# Reading a nanobody interface through its substitutions

The starting design is a 126-residue nanobody that rests all three of its binding loops on a patch of helices and loops in a GyrI-like small molecule binding domain-containing protein from Pseudonocardia.

Target: MTTSTSVPDVIDIPARDVLTVDGAGAPESPEFGTAIQALYAVRAALGDLTDVPLEGTYTQGGDPAAFDLDAPQGWQWRLAVPAPAGATEDAVAAAAAPFGVAVRLRHVPAQRVARLLHHGPYSAERPALEALRRFVAAQGRTPAEGHTEVYLTDPSTVPPEELRTWLQLSLDDDRGSAADAPARRRA

Starting design: EVQLLESGGGEVQPGGSLRLSCAASGFTFVLYAMSWYRQAPGKQREWVSTISMFLRTHYAESVKGRFTISRDNAKNTLYLQMSSLRAEDTAVYYCAAARSFYVGVDYEDEESYEYWGQGTLVTVKP

In silico complex, binder last:
Amino acid sequence: MTTSTSVPDVIDIPARDVLTVDGAGAPESPEFGTAIQALYAVRAALGDLTDVPLEGTYTQGGDPAAFDLDAPQGWQWRLAVPAPAGATEDAVAAAAAPFGVAVRLRHVPAQRVARLLHHGPYSAERPALEALRRFVAAQGRTPAEGHTEVYLTDPSTVPPEELRTWLQLSLDDDRGSAADAPARRRA
Amino acid sequence: EVQLLESGGGEVQPGGSLRLSCAASGFTFVLYAMSWYRQAPGKQREWVSTISMFLRTHYAESVKGRFTISRDNAKNTLYLQMSSLRAEDTAVYYCAAARSFYVGVDYEDEESYEYWGQGTLVTVKP
Repeated sequence: MTTSTSVPDVIDIPARDVLTVDGAGAPESPEFGTAIQALYAVRAALGDLTDVPLEGTYTQGGDPAAFDLDAPQGWQWRLAVPAPAGATEDAVAAAAAPFGVAVRLRHVPAQRVARLLHHGPYSAERPALEALRRFVAAQGRTPAEGHTEVYLTDPSTVPPEELRTWLQLSLDDDRGSAADAPARRRA
Repeated sequence: EVQLLESGGGEVQPGGSLRLSCAASGFTFVLYAMSWYRQAPGKQREWVSTISMFLRTHYAESVKGRFTISRDNAKNTLYLQMSSLRAEDTAVYYCAAARSFYVGVDYEDEESYEYWGQGTLVTVKP
């Protein structure tokens, strides 16, 4: 037991700019690795050498009941890192061209997420993800079929039992929507 | 077939420099942590340096400030730039690869590494 962690909580993530690459298939594929390489290379080419976590959002299209944590060949993924200050679409495209992948500069609106910190190997994430999904359901919401992982540790420098990963599920489809937030009380 | 092929070794005077290369093939290079190890005559093989798939670098205290590890993922090549070489740096230098994304790697534990090269000899002359 880790003495102080691993309870779900809810946070608001502010709006932000990110670099993304979309793809499909198992994370063991060359496409996945090339996407990671391109994201970090674009950051470096634009002058930002800050260590930042990689984010991966994993879904499986079609029937929501079809998402299978153990069948990654059917996954769709979006990999993301923070965009360097001052990044432009033209500079990003030029920096990404040698990798042959479409790196996009995106504005992500503010999000509300449920999250749970997973300690340990990525292969042991199922109980934590299930606990997170139960937490979301207990809030009266339908858990998202896919999830976001924020990789806080570099797996090449820590033992497997010391890896740390946020598992995140979206709680709001669109908090910024005018249709969902009429001038009802809110500020 | 997986291959890690080191090159760039040779003889050098004390205070000199060498650049080692390791050409990789047969595996998805970008998903691996890459390391250099070395083995001096009569000694156990020891960890020298690691670079992760996220381009983070780590060094043994004995080489910190004198050696620089880098990788070119587009060319599947790992490098070690060695400067201010000393007699104690004389060793066979090995390239090693550990699959890191799914399992975590203790970079100083040789059992973490799935693939090893044949080595290249560096001799620092007296």

Numbering runs sequentially along each chain, without an antibody scheme. CDR1 lies against target E28, P30, G33 and Q37. CDR2 meets both hydrophobic side chains and the target's acidic D51 and D154. CDR3 reaches from target P27 across to the loop spanning P155 to V158.

All structures and binding changes here are computed predictions, unconfirmed by measurement. Each variant is compared with the reference, the best design up to that point.

## 1. What does V30->K do in CDR1?

The calculation disfavors it. The binder's valine sits against target G33 and Q37, and a long, charged lysine may fit poorly so near a helix. The variant has no reliable pose to check this against.

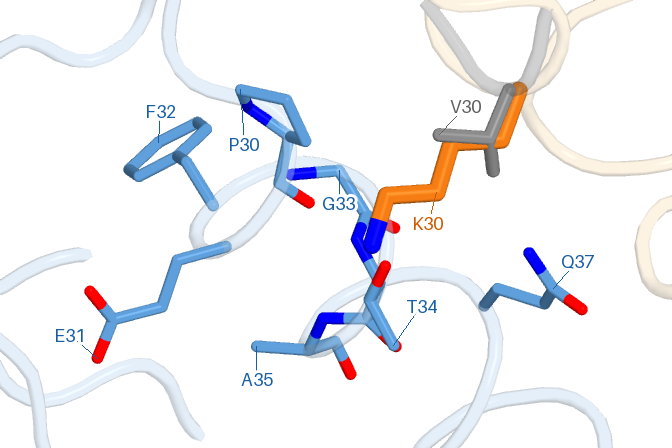
V30->K laid onto the reference pose, with the old side chain gray, the new one orange and target residues, including G33 and Q37, blue. Throughout, dashed lines are the polar contacts of just the one model drawn; a bond that most other predictions lack is treated as absent in the text.

## 2. How do R56->V and G104->A fare together?

They are strongly disfavored, and the variant's placement is uncertain. In CDR2, R56 forms a salt bridge with target D51 that valine cannot make. In CDR3, G104 grazes target P155, V158 and P160, where even a methyl group might crowd the loop. Either change could be responsible.

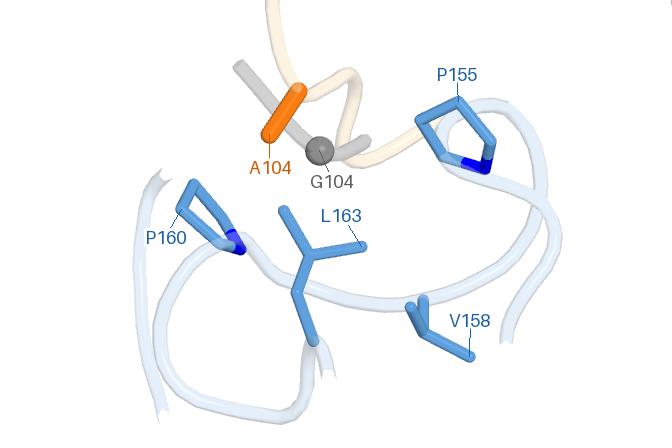
G104->A beside target P155, V158, P160 and L163.

## 3. What about Y102->F with G104->Y?

This CDR3 pair is heavily disfavored by the calculation, with no dependable pose. Binder Y102 hydrogen-bonds to the backbone of target P27 and E28, and phenylalanine lacks its hydroxyl. Meanwhile, a large ring replaces glycine close to the target loop. The two effects cannot be separated here.

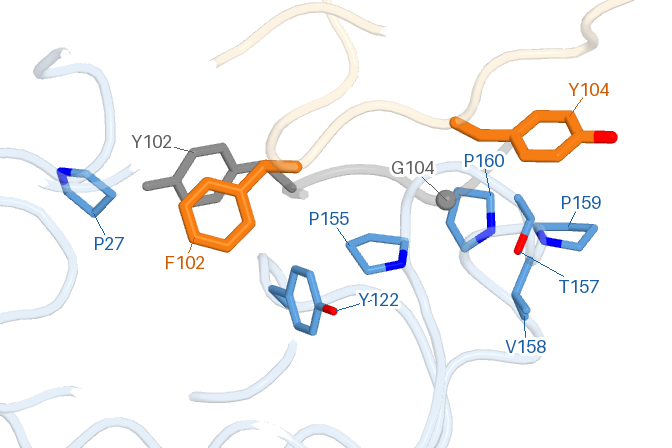
Y102->F and G104->Y with target P27, Y122, P155 and P160.

## 4. Where do S52->Q and Y102->D lead?

The result is strongly disfavored and cannot be placed reliably. S52 in CDR2 hydrogen-bonds to target D154, and glutamine may be too long to preserve that geometry. Aspartate at binder position 102 removes a ring and could also repel target E28.

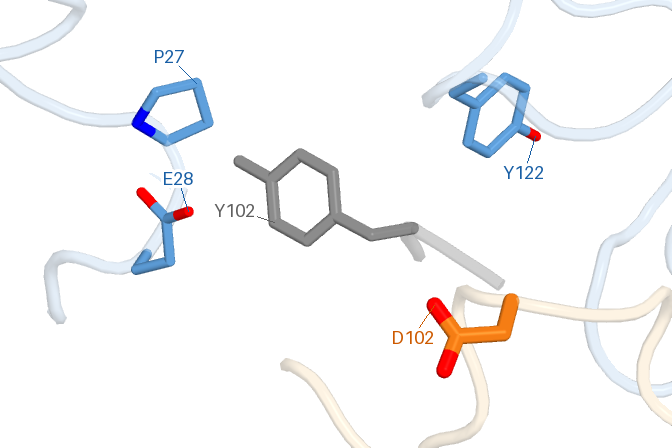
Y102->D laid onto the reference pose near target P27, E28 and Y122.

## 5. What happens with F54->I and Y102->L?

The calculation disfavors the pair. F54 in CDR2 nestles among target I36, Y40, L54, D154 and P155, while binder Y102 covers target P27 and E28. Smaller, branched side chains may cover these surfaces less well than flat rings, though the new contacts are unresolved.

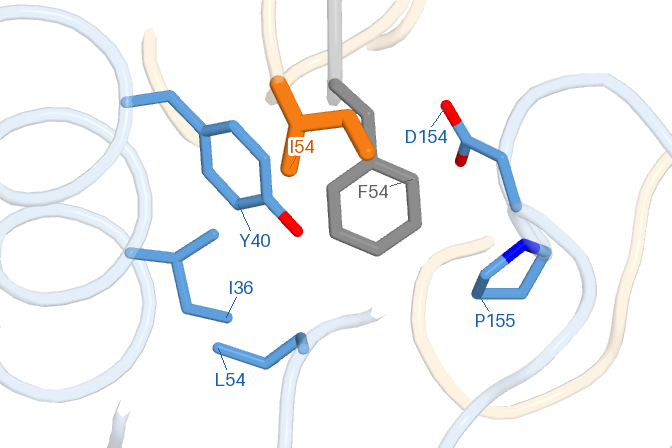
F54->I among target I36, Y40, L54, D154 and P155.

## 6. Does L31->I make a difference?

It is neither favored nor disfavored, so the reference stands. Both isomers lean on target E28 from CDR1. Elsewhere, binder F101 gains contact with target P27, while binder Y102 loses its hydrogen bond to that residue's backbone. These shifts may offset each other.

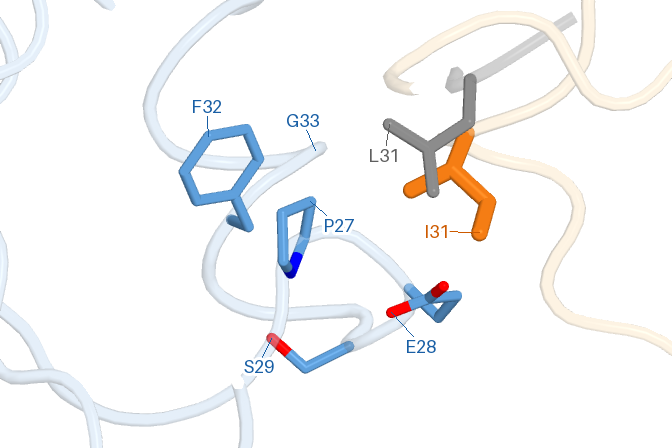
L31->I near target E28, S29 and F32.

## 7. How does CDR2 respond to T50->Y?

Tyrosine is strongly disfavored. The binder's threonine has no lasting contact with the target, and the variant has no trustworthy pose, so contacts do not explain the result. The ring might crowd the nearby target loop or disturb the nanobody itself.

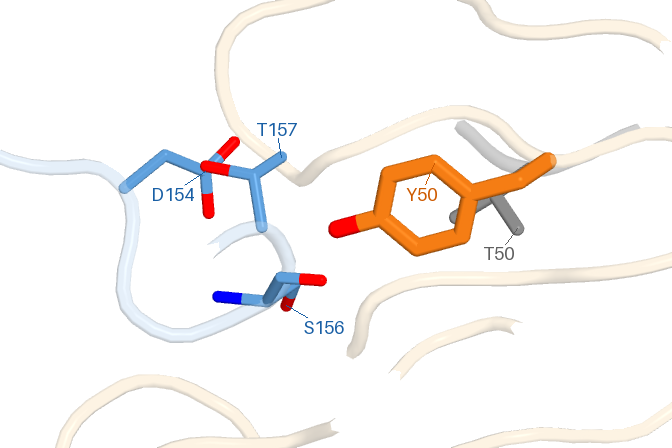
T50->Y beside target D154, S156 and T157.

## 8. What comes of M53->L?

The calculation favors it, and the variant becomes the reference. In CDR2, methionine only brushes target I36, whereas L53 makes a backbone hydrogen bond to target S156. Because that bond uses the main chain, leucine probably helps indirectly, by changing how the loop sits. Binder R56 also loses contact with target D154.

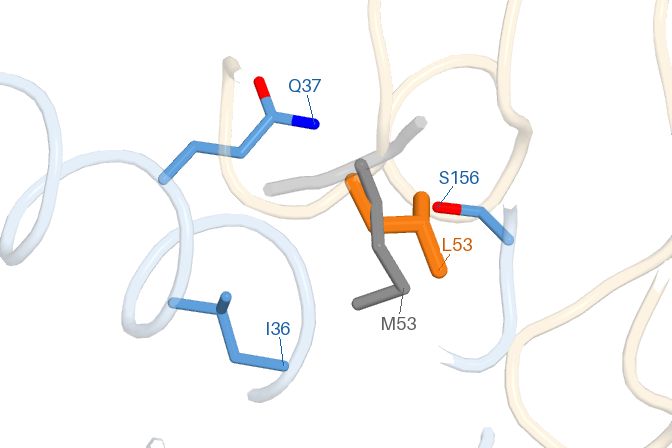
M53->L with target I36, Q37 and S156.

## 9. How does Y102->F fare alongside V103->G?

This pair is favored and carried forward. Binder F102 keeps the contacts with target P27 and E28 and adds F32, a natural partner for a nonpolar ring. Binder position 103 only skims target P160, before and after.

Neither substitution can take sole credit. Still, phenylalanine is acceptable in this setting, which suggests that G104->Y is the larger problem in variant 3.

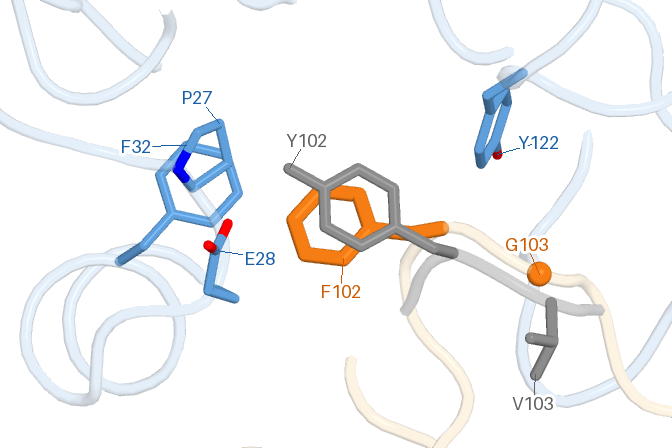
Y102->F and V103->G with target P27, E28, F32 and Y122.

## 10. What follows from F54->G and S100->G?

They are disfavored by a wide margin, with no clear placement on the target. Glycine removes the binder ring that lies against target I36, Y40 and L54. S100 in CDR3 has no stable contact in the current reference, making the missing ring the likelier cause.

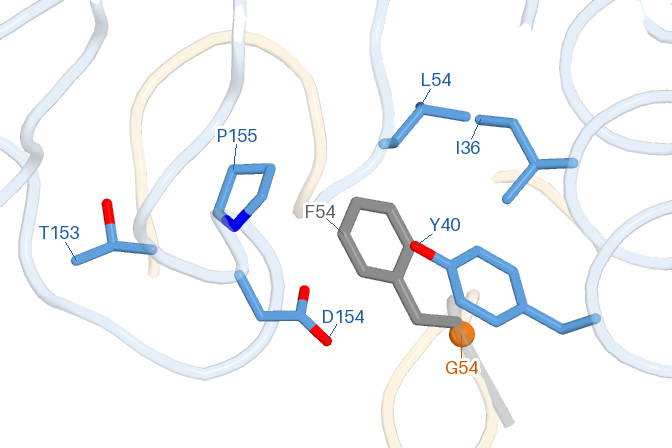
F54->G among target I36, Y40, L54 and P155.

## 11. What if S100->G comes with Y107->I?

The calculation favors this combination, and both substitutions join the reference. Binder G100 lightly touches target P155 and S156, and binder I107 rests on target T157 just as tyrosine does. Such similar contacts leave the gain unexplained, although smaller residues might let CDR3 settle more comfortably. The result also points to F54->G as the trouble in variant 10.

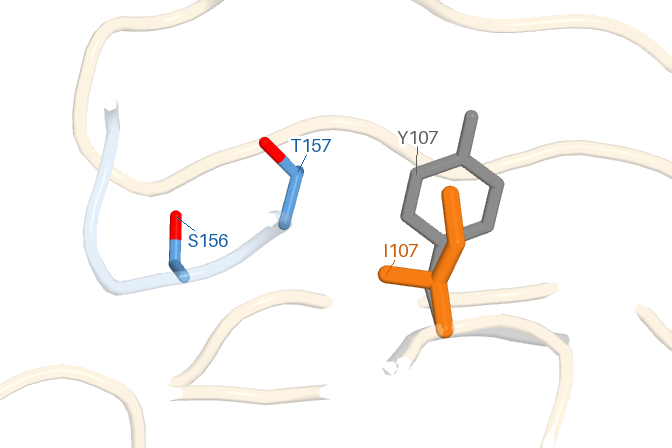
Y107->I beside target S156 and T157.

## 12. How do S52->N and L53->H compare?

Together they are strongly disfavored. In the reference, these CDR2 neighbors hydrogen-bond to target D154 and S156, respectively. A larger amide next to a polar ring may upset that arrangement, but the variant's pose is too uncertain to show how.

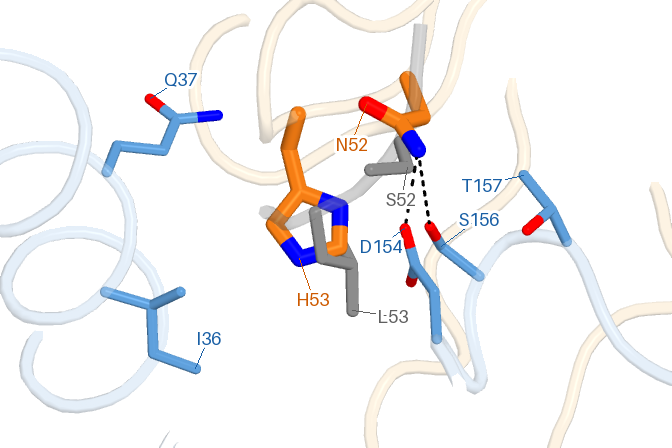
S52->N and L53->H near target I36, D154 and S156.

## 13. What is the effect of F54->Y with I107->L?

The variant is disfavored by the calculation. Both new side chains keep the same target partners, and binder G104 even gains a backbone hydrogen bond with target P155, so the contacts offer no clear cause. Tyrosine's hydroxyl may be costly to bury, or leucine may fit target T157 less well.

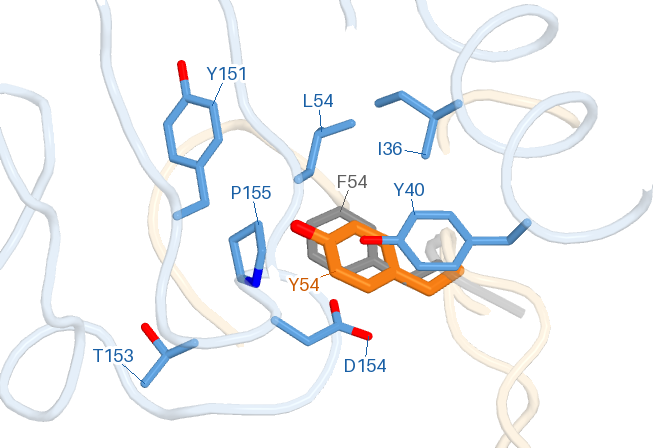
F54->Y among target I36, Y40, L54, Y151 and D154.

## 14. Where do V30->N and R56->M land?

The calculation disfavors them. Binder N30 gains a hydrogen bond to target T34 but gives up valine's contacts with P30 and G33. Binder M56 still touches target D51, without the salt bridge or arginine's hydrogen bond to the target V52 backbone.

Target E28 gains a backbone bond from binder R99 and loses contact with binder L31. The new hydrogen bonds apparently fail to repay the lost packing and charge pairing.

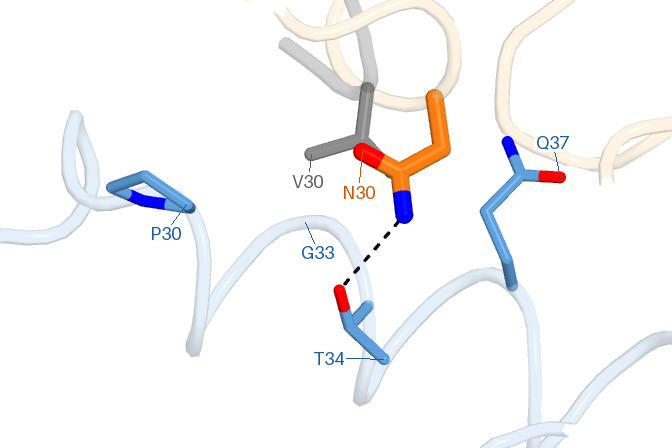
V30->N beside target P30, G33, T34 and Q37.

## 15. What do S52->I and G100->Y bring?

This pair is sharply disfavored and yields no convincing pose. Isoleucine cannot supply the binder serine's hydrogen bond to target D154. Tyrosine may also be too large for the space that binder G100 occupies beside target P155 and S156.

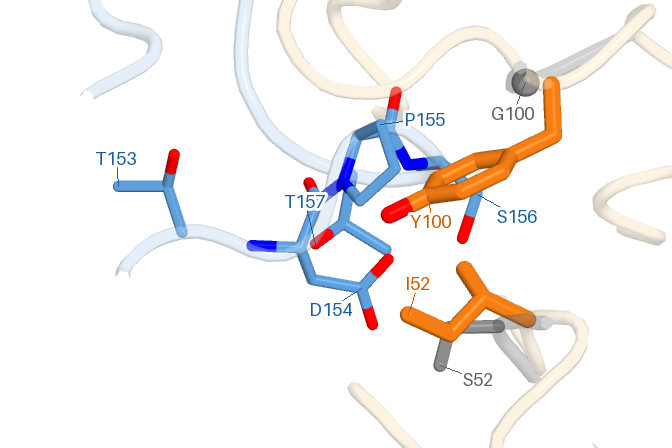
S52->I and G100->Y laid onto the reference pose near target D154, P155 and S156.

## 16. How does CDR3 take G100->H and V105->L?

The calculation strongly disfavors the combination. Binder H100 still grazes target P155 and S156, and binder L105 retains valine's backbone bonds to target P155 and V158.

The shifts occur elsewhere. Binder F102 gains target Y151 and P155, while binder A33 loses target S156 and binder F101 loses target P155. Added bulk may be displacing the loops, though the contacts hardly explain so large a penalty.

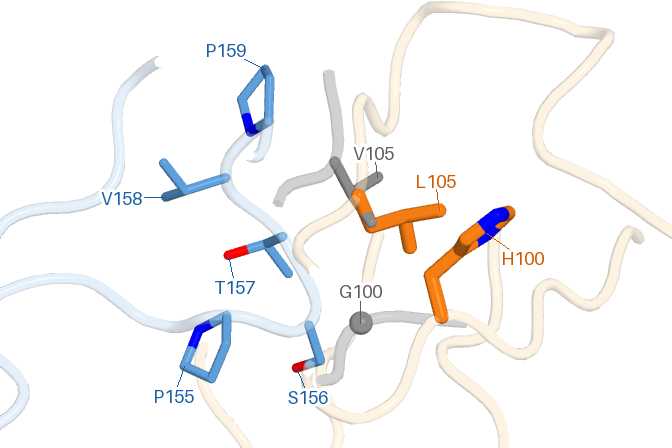
G100->H and V105->L along target P155 to P159.

## 17. Does R99->N shift the balance?

The calculation shows no real preference, and the reference keeps arginine. This CDR3 residue only brushes target E28, and asparagine makes no persistent contact. Despite their opposite charges, binder R99 and target E28 seem to contribute little as a pair.

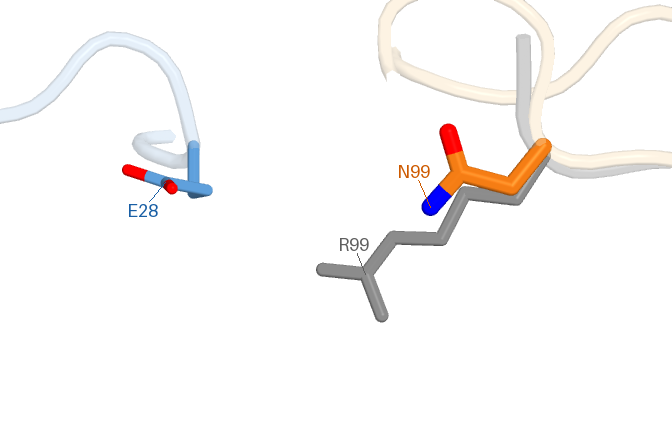
R99->N near target E28.

## 18. What results from A33->H and F102->N?

The pair is disfavored. In CDR1, H33 adds target P155 to alanine's contact with S156, but binder N102 loses the ring's contact with target E28.

Binder L53 trades its packing and hydrogen bond at target S156 for contact with I36. Binder T50 now meets target S156 and T157, and binder F101 leaves target P155. Either the missing ring or this rearrangement could account for the loss.

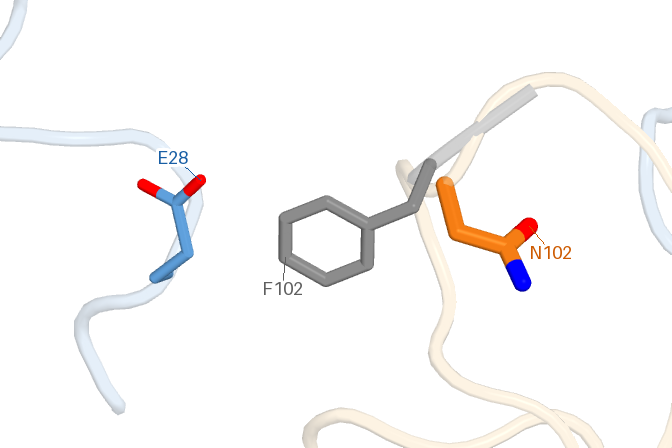
F102->N beside target E28.

## What does this target want from a binder?

The best design is variant 11, which carries M53->L, S100->G, Y102->F, V103->G and Y107->I. The calculation strongly favors it over the start, and its interface is predicted with confidence.

Final design: EVQLLESGGGEVQPGGSLRLSCAASGFTFVLYAMSWYRQAPGKQREWVSTISLFLRTHYAESVKGRFTISRDNAKNTLYLQMSSLRAEDTAVYYCAAARGFFGGVDIEDEESYEYWGQGTLVTVKP

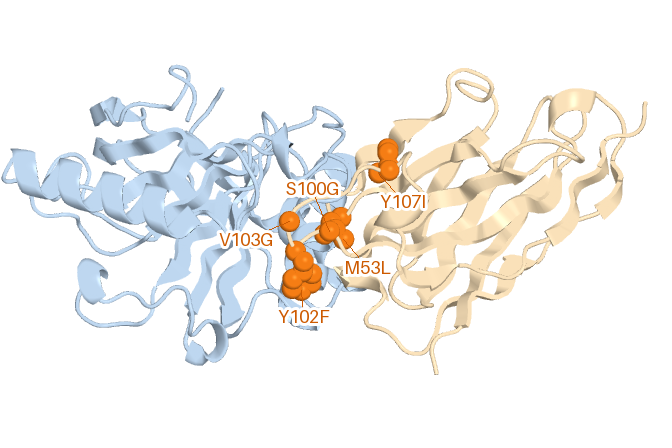
The final complex, with the target pale blue, the binder pale orange and side chains that differ from the start shown as orange spheres.

The predictions favor nonpolar side chains against the target's helical surface. Binder F54 and F101 share the patch around target I36, L54 and P155, while a compact V30 lies against target P30, G33 and Q37. An aromatic residue appears preferable at binder position 102, and it need not have a hydroxyl.

They also favor keeping specific polar partners: binder S52 for target D154, and the positively charged binder R56 for target D51. Binder L53 and V105 hold the target's P155 to V158 loop through main-chain hydrogen bonds, with binder I107 resting on T157.

The main thing to avoid is extra bulk beside that loop. Every variant that enlarges binder position 50, 52, 100 or 104 is strongly disfavored, although only position 50 is tested alone. Most of these preferences are inferred from paired substitutions, and together they suggest a binder with rings on the hydrophobic surfaces and small residues where the two backbones draw close.